# Designing a minibinder for a Sesamum RNase H-like protein

The target was a reverse transcriptase RNase H-like domain-containing protein from Sesamum, possibly just one domain of it.

Target sequence: MQRVHELKQVCNNLPKLAIPQDEDELVVYTDANDYRWAAVLMKKTTTGEEPCRYTGGLFTEQQAQMWHINEKEFFAVWKAFKKWPLFLLAKEFTLKVDNTNVKVFLKNKLESKIEKTCIIRWQAECQYYCYNIVVIKSHENVLADFLTRDGGI

Starting minibinder: SELEEAAERRRIKLKEGERAVRYMAKKYGGPEEERLAAEAGLSARKQKAFLRMMKRKNKDDEEAVFKLNAYLEEFDEQDAAIAEVLRRHQ

Here is the predicted structure of the unmutated complex.
């Protein structure tokens, strides 16, 4: 009872979204499961991280059936990059994910006869951004994970 | 209210659009484009016009065109969202 009430309070009391300033570091968190994906844009200041934007959605039935979970998590990254061009194209940012296979999709040479055409295209488009990737533990990806499950976008 | 949200969205768009035109001028233009970007940043209409001009001037630069298309598509999406809220409240 108490924990369910506390979760509902967090959902109803999401902080007012901040506006990143030029001096703020930008951090993007992404997550996905079989049916939903989410991303959060944070700014990092001297006092900590504050949410600026969030996004997410449901996979279509075809996407949910056809895509491996690692591809779904890479989709979340690609969508987050494209969602916020006004913030992400103009400055370097940090991408935080809790899946090492996303780093493989972003950084390694992919073979077109093995990977889907969309994966190859997403990798190419992500290369136009300037970012550092950090693999984090699942318990450190709280808000993005929450948005795929309880906070549903 | 929805009208207050639309006004705030417009303010944020204008500020981030100024950053976008300045960035594109510095990275893909020269001193003249940087001067034009400073003037263009003052209004959303001028920001779009500047980005379209940059796209024409950089049509053979695949990276520049990708970024310019991304900015222009975002502007169109935000304009449509703001217009829909305003229409619903007239």
């Amino acid at each position: 009872m108490q924990r369910v009430h506390e979760l509902k309070q967090v959902c109803n009391n999401l902080p007012k979204l901040a506006i990143p300033q030029d001096e703020d570091e930008l951090v993007v968190y992404t997550d996905a499961n079989d049916y939903r994906w989410a991303a959060v844009l944070m700014k990092k200041t001297t006092t900590g991280e504050e949410p600026c934007r969030y996004t997410g959605g449901l996979f279509t039935e075809q996407q949910a059936q056809m895509w491996h979970i690692n591809e779904k998590e890479f989709f979340a990254v690609w969508k987050a990059f494209k969602k916020w061009p006004l913030f992400l194209l103009a400055k370097e940012f940090t991408l935080k994910v809790d899946n090492t296979n996303v780093k493989v999709f972003l950084k390694n040479k992919l073979e077109s006869k093995i990977e889907k055409t969309c994966i190859i295209r997403w990798q190419a488009e992500c290369q136009y951004y300037c970012y550092n990737i950090v693999v984090i533990k699942s318990h450190e990806n709280v808000l993005a994970d929450f948005l795929t499950r309880d906070g549903g976008i | 209210s929805e009208l207050e949200e639309a006004a705030e969205r417009r303010r944020i768009k204008l500020k981030e659009g100024e950053r976008a035109v300045r960035y594109m001028a510095k990275k893909y233009g020269g001193p003249e484009e940087e001067r034009l970007a400073a003037e263009a940043g003052l209004s959303a209409r001028k920001q779009k016009a500047f980005l379209r001009m940059m796209k024409r001037k950089n049509k053979d630069d695949e990276e520049a065109v990708f970024k310019l298309n991304a900015y222009l598509e975002e502007f169109d999406e935000q304009d449509a969202a703001i217009a829909e809220v305003l229409r619903r409240h007239q």

Every structure and every effect on binding described here was computed, and none has been tested by experiment.

## 1. Ile12Tyr

Ile12Tyr left predicted affinity about where it was. In the binder's first helix, isoleucine had rested against the target's Ile19, and the longer tyrosine kept that contact while also reaching the target's Phe87. The extra reach brought no clear benefit, so the starting design remained the running best.

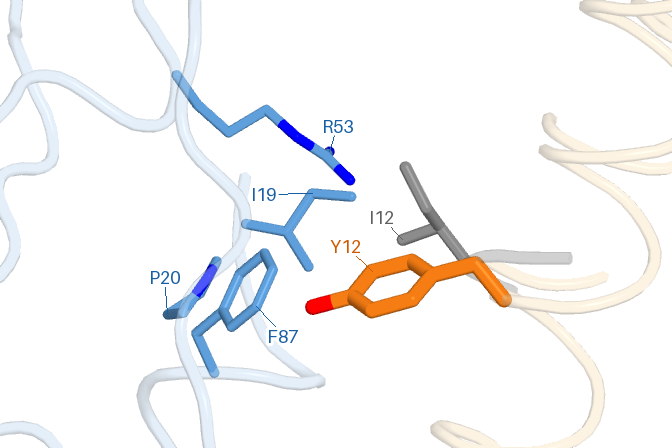
Ile12Tyr near target Ile19, Pro20, Arg53 and Phe87, with the old side chain gray, the new one orange and the target's residues blue. These views use one predicted model apiece and draw its polar contacts as dashes; some don't hold up in repeat predictions, and the text doesn't count them.

## 2. Glu74Tyr

Glu74Tyr, in the binder's fourth helix, was computed to be roughly neutral and was not kept. The ring lay against the target's Pro85 and Leu86, just as glutamate had. Elsewhere, binder Glu16 lost touch with target Phe87, and binder Lys67 with target Tyr128. The aromatic side chain had found no new partner.

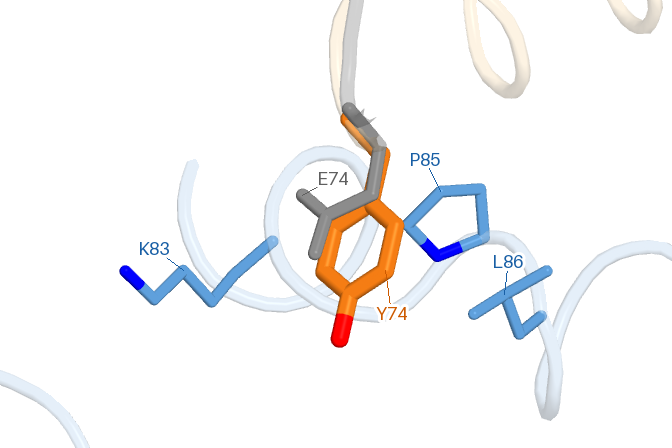
Glu74Tyr near target Lys83, Pro85 and Leu86, with the old binder overlaid on the new pose.

## 3. Glu16Leu

With Glu16Leu, predicted affinity rose. Both side chains, projecting from the first helix, touched the target's Leu86 and Phe87, so the likely difference was chemistry. A carboxylate gives up water at a cost when pressed against a greasy surface, whereas leucine benefits from being buried there. This variant became the running best.

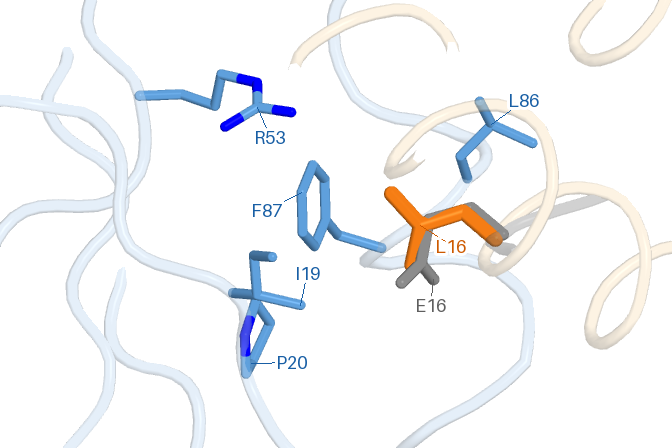
Glu16Leu with target Ile19, Pro20, Arg53, Leu86 and Phe87.

## 4. Leu68Ala

Leu68Ala was predicted to impair binding severely, and it was dropped. Neither leucine nor alanine at this fourth-helix position made lasting contact with the target, yet the binder shifted its pose. Direct contacts cannot explain that. Perhaps the leucine supported the binder's own fold, holding neighboring interface residues in place.

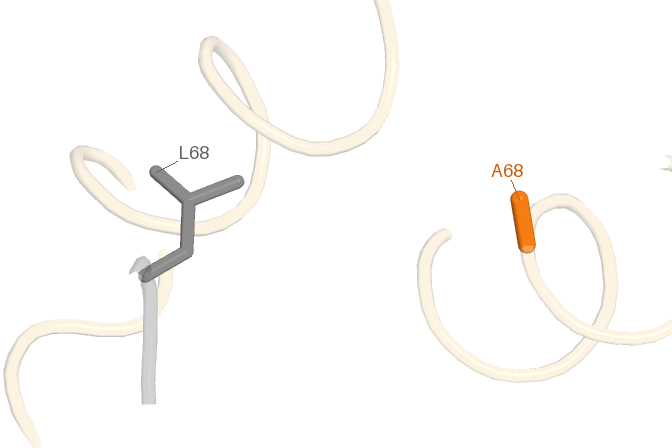
Leu68Ala, with the old binder overlaid on the new pose and no target residue near enough to draw.

## 5. Leu16His

Leu16His was computed to be unfavorable, so leucine stayed. Histidine still met the target's Leu86 and Phe87, but its polar ring was probably a poorer match for them. Binder Arg19 also came close to target Lys91, bringing positive charges together, though the cost of that was unclear.

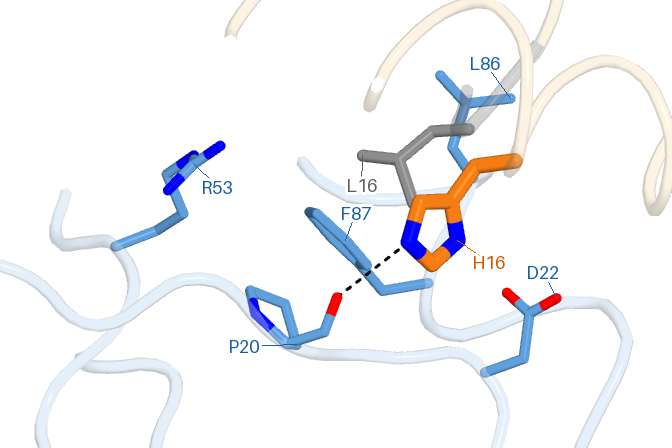
Leu16His with target Pro20, Asp22, Arg53, Leu86 and Phe87.

## 6. Leu16Val + Lys67Ser

Predicted affinity fell sharply with Leu16Val + Lys67Ser, and the pair was discarded. In the running best, Leu16 covered the target's Leu86 and Phe87, while Lys67, in the fourth helix, lay against the target's Leu89 and Tyr128. The variant could not be placed reliably on the target. Shorter side chains may have fallen short of either patch, but the two mutations could not be judged separately.

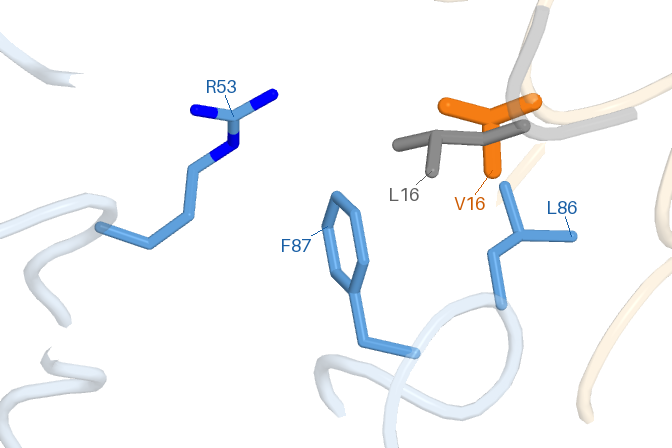
Leu16Val with target Arg53, Leu86 and Phe87.

## 7. Lys13Leu

Lys13Leu was predicted to improve binding, and it joined Leu16 in the running best. The lysine, in the first helix, had no consistent partner on the target. Leucine only grazed the target's Leu86, and binder Phe75 lost its contact with that same residue. These small changes hardly explain the gain. Leucine may have steadied the helix or made the edge of the interface less polar.

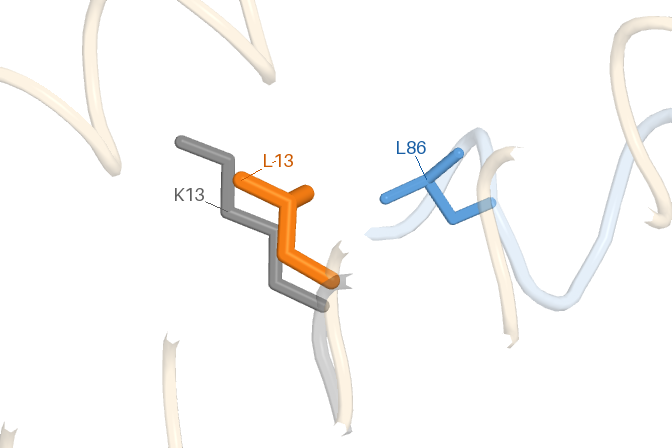
Lys13Leu beside target Leu86.

## 8. Ile12Tyr + Phe66Trp

Together, Ile12Tyr + Phe66Trp were computed to be favorable, and both were carried forward. Isoleucine had been touching the target's Leu17 and Ile19. Tyrosine lay against Ile19, Pro20 and Phe87 and hydrogen-bonded to the Pro20 backbone. In the fourth helix, tryptophan kept phenylalanine's contacts with target Glu125, Tyr128 and Tyr129 and extended to Lys82. It also hydrogen-bonded to Glu125, which phenylalanine's ring, lacking an NH, could not do.

Binder Glu5 gained a salt bridge to target Lys16, and binder Glu8 met target Ile19. Against that, binder Arg9 approached the like-charged target Arg53, and binder Arg19 and Tyr23 lost hydrogen bonds to the target's backbone. It is tempting to credit the tryptophan, since Ile12Tyr alone had been neutral, but that was in an earlier background, and Phe66Trp was never tried alone.

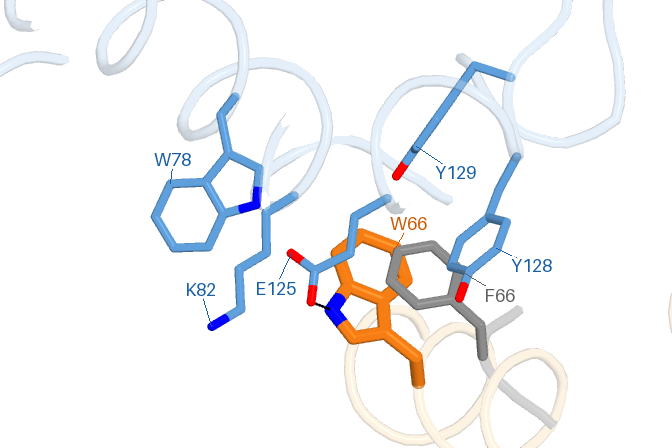
Phe66Trp with target Trp78, Lys82, Glu125, Tyr128 and Tyr129.

## 9. Glu62Ala + Ala70Met

Glu62Ala + Ala70Met, both in the fourth helix, lowered predicted affinity a great deal, and neither was kept. Glu62 had made no stable contact, and alanine merely brushed the target's Tyr128. Methionine retained Ala70's contact with target Pro85 and stretched to Lys82. Binder Tyr23 regained its hydrogen bond to the backbone of target Leu89, but binder Glu5 and Glu8 let go of target Lys16 and Ile19. Methionine may have crowded a close fit, although the loss of Glu62 could also have been responsible.

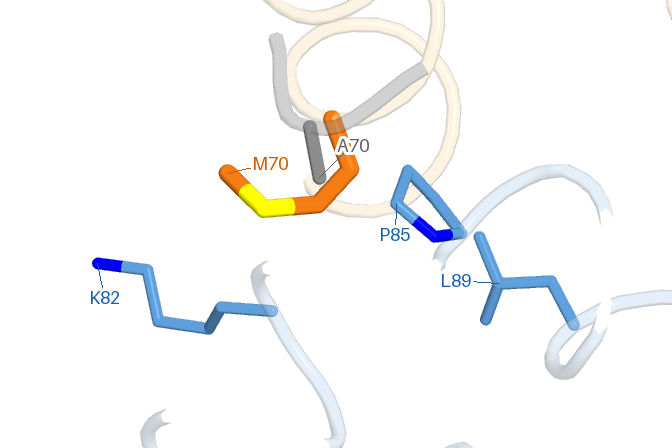
Ala70Met with target Lys82, Pro85 and Leu89.

## 10. Tyr71Trp

Tyr71Trp was computed to be strongly unfavorable, and tyrosine was retained. From the fourth helix, it had lain across the target's Pro85, Leu86 and Leu89. Tryptophan kept those partners, added Ala90 and hydrogen-bonded to the Pro85 backbone. Binder Trp66 also reached target Leu89, while binder Lys15 lost a salt bridge to target Asp22. The contacts do not account for so large a setback, though the wider ring may have strained an already filled site.

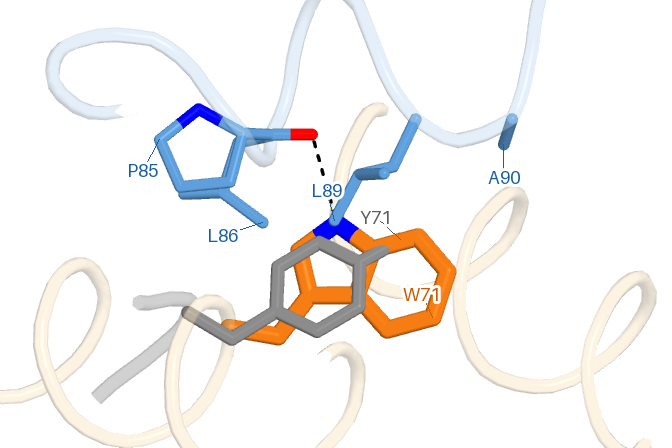
Tyr71Trp with target Pro85, Leu86, Leu89 and Ala90.

## 11. Lys67Asp

Lys67Asp was predicted to impair binding greatly and was set aside. Lysine had leaned on the target's Leu89 and Tyr128, presumably through its long hydrocarbon stem. With aspartate, no dependable binding pose emerged. Both replacements tried here, serine and aspartate, were short and polar, which suggests that length mattered. However, serine came with another mutation, and aspartate also reversed the charge.

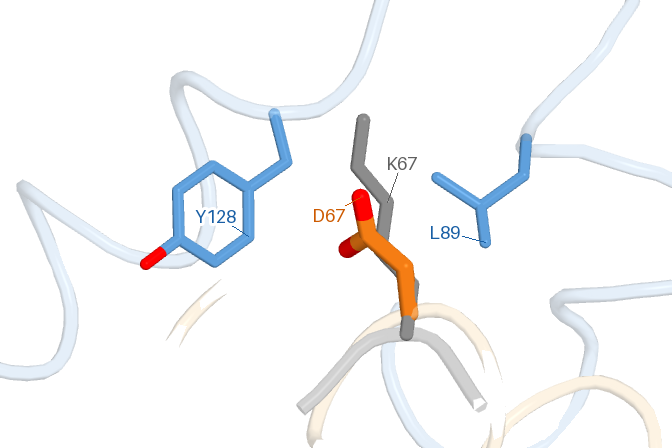
Lys67Asp near target Leu89 and Tyr128, with the variant overlaid on the earlier design's pose.

## 12. Leu16Lys

Leu16Lys caused a steep fall in predicted affinity, leaving the running best unchanged. Lysine formed a salt bridge with the target's Asp22 and still touched Leu86, but gave up leucine's contact with Phe87. The salt bridge between binder Glu5 and target Lys16 also disappeared. The new ion pair was apparently a poor trade for hydrophobic cover.

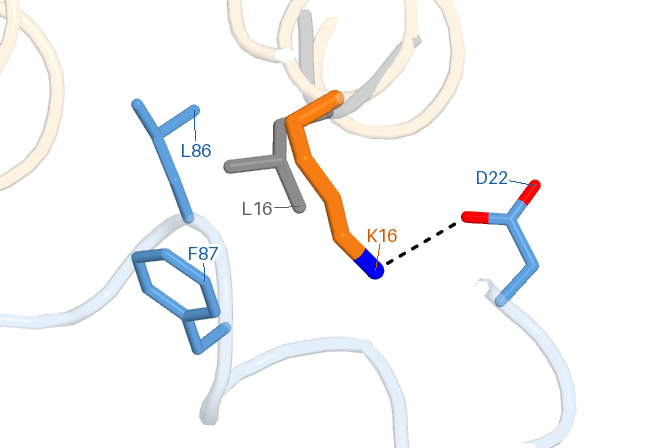
Leu16Lys with target Asp22, Leu86 and Phe87.

## 13. Glu63Tyr

For Glu63Tyr, the computed effect was highly unfavorable, and glutamate stayed. It had rested against the target's Tyr128 from the fourth helix. One might expect another ring to stack well there, but the variant gave no trustworthy pose. Crowding is possible, though there were no reliable new contacts from which to judge.

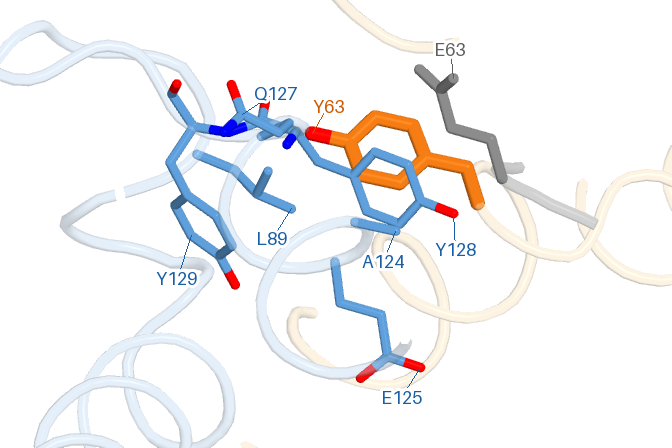
Glu63Tyr near target Leu89, Ala124, Glu125, Gln127, Tyr128 and Tyr129, with the variant overlaid on the earlier design's pose.

## 14. Tyr12His

Tyr12His raised predicted affinity and became the running best. Like tyrosine, histidine sat against the target's Ile19, Pro20 and Phe87 and hydrogen-bonded to the Pro20 backbone. Binder Lys15 lost its salt bridge to target Asp22, so the contacts offered no obvious reason for the gain. The smaller ring may have made the same interactions with a more comfortable fit.

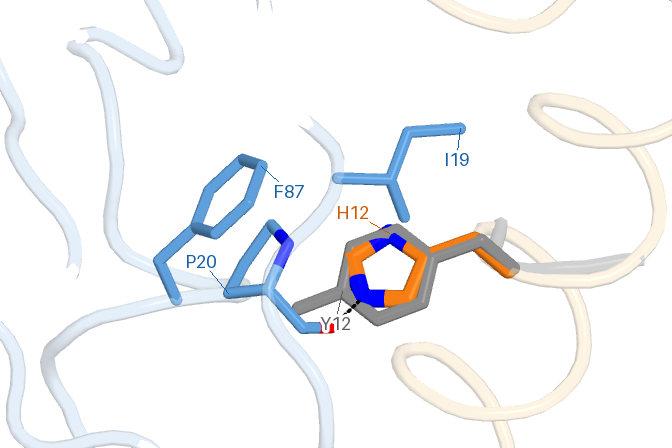
Tyr12His with target Ile19, Pro20 and Phe87.

## 15. Leu16Trp

Leu16Trp was predicted to impair binding markedly and was not adopted. Tryptophan kept the target's Leu86 and Phe87, spread onto Pro20, Gln21 and Asp22, and hydrogen-bonded to the Pro20 backbone. Binder Arg19 also bonded to the backbone of target Asp22. But binder His12 and Glu74 lost target Phe87, and binder Arg9 lost target Ile19. The bulky ring seems to have made its contacts at its neighbors' expense.

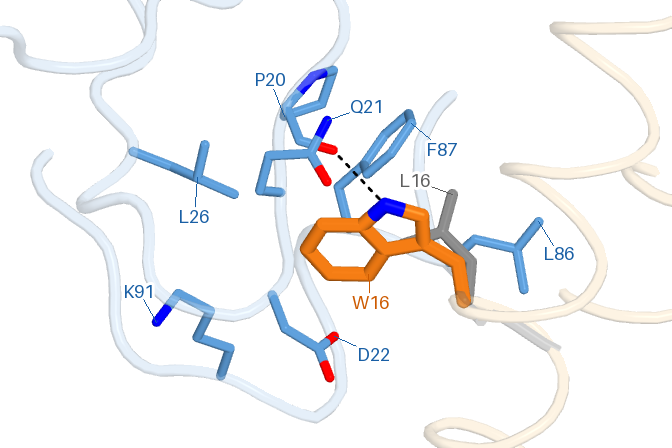
Leu16Trp with target Pro20, Gln21, Asp22, Leu26, Leu86, Phe87 and Lys91.

## What the predictions favor

The best design overall came from variant 14 and carried Ile12His + Lys13Leu + Glu16Leu + Phe66Trp relative to the start. Its predicted binding was far better, and its interface was modeled with confidence.

Final minibinder: SELEEAAERRRHLLKLGERAVRYMAKKYGGPEEERLAAEAGLSARKQKAFLRMMKRKNKDDEEAVWKLNAYLEEFDEQDAAIAEVLRRHQ

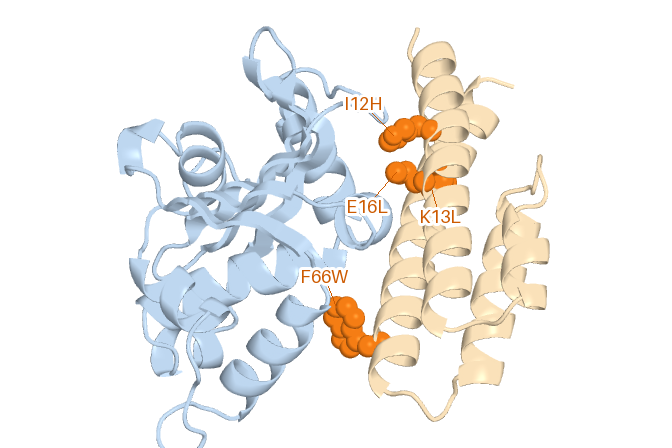
The whole final complex, with the target pale blue, the binder pale orange and the side chains that differ from the start as orange spheres.

The predictions favor a binder whose first and fourth helices cover the target's nonpolar Pro85, Leu86, Phe87 and Leu89, reaching out to Ile19 and Tyr128. In the first helix, position 16 suits a medium-sized hydrophobic side chain, best supplied by leucine. Position 12 favors histidine, a compact ring able to hydrogen-bond to the backbone of target Pro20, and position 13 prefers leucine to lysine.

In the fourth helix, the favored residues are tyrosine at 71, a long side chain such as lysine at 67, glutamate at 63 and leucine at 68, even though that leucine made no lasting target contact. Tryptophan at 66, bonding to target Glu125, and a small alanine at 70 also look suitable, but that evidence came only from paired mutations. Position 74 tolerated either glutamate or tyrosine.

The models argue against charged, polar or oversized side chains at binder position 16, larger rings at 63 and 71, and shortening 67 or 68. Around this patch, they favor side chains that fit the available space over those that simply touch more of the target.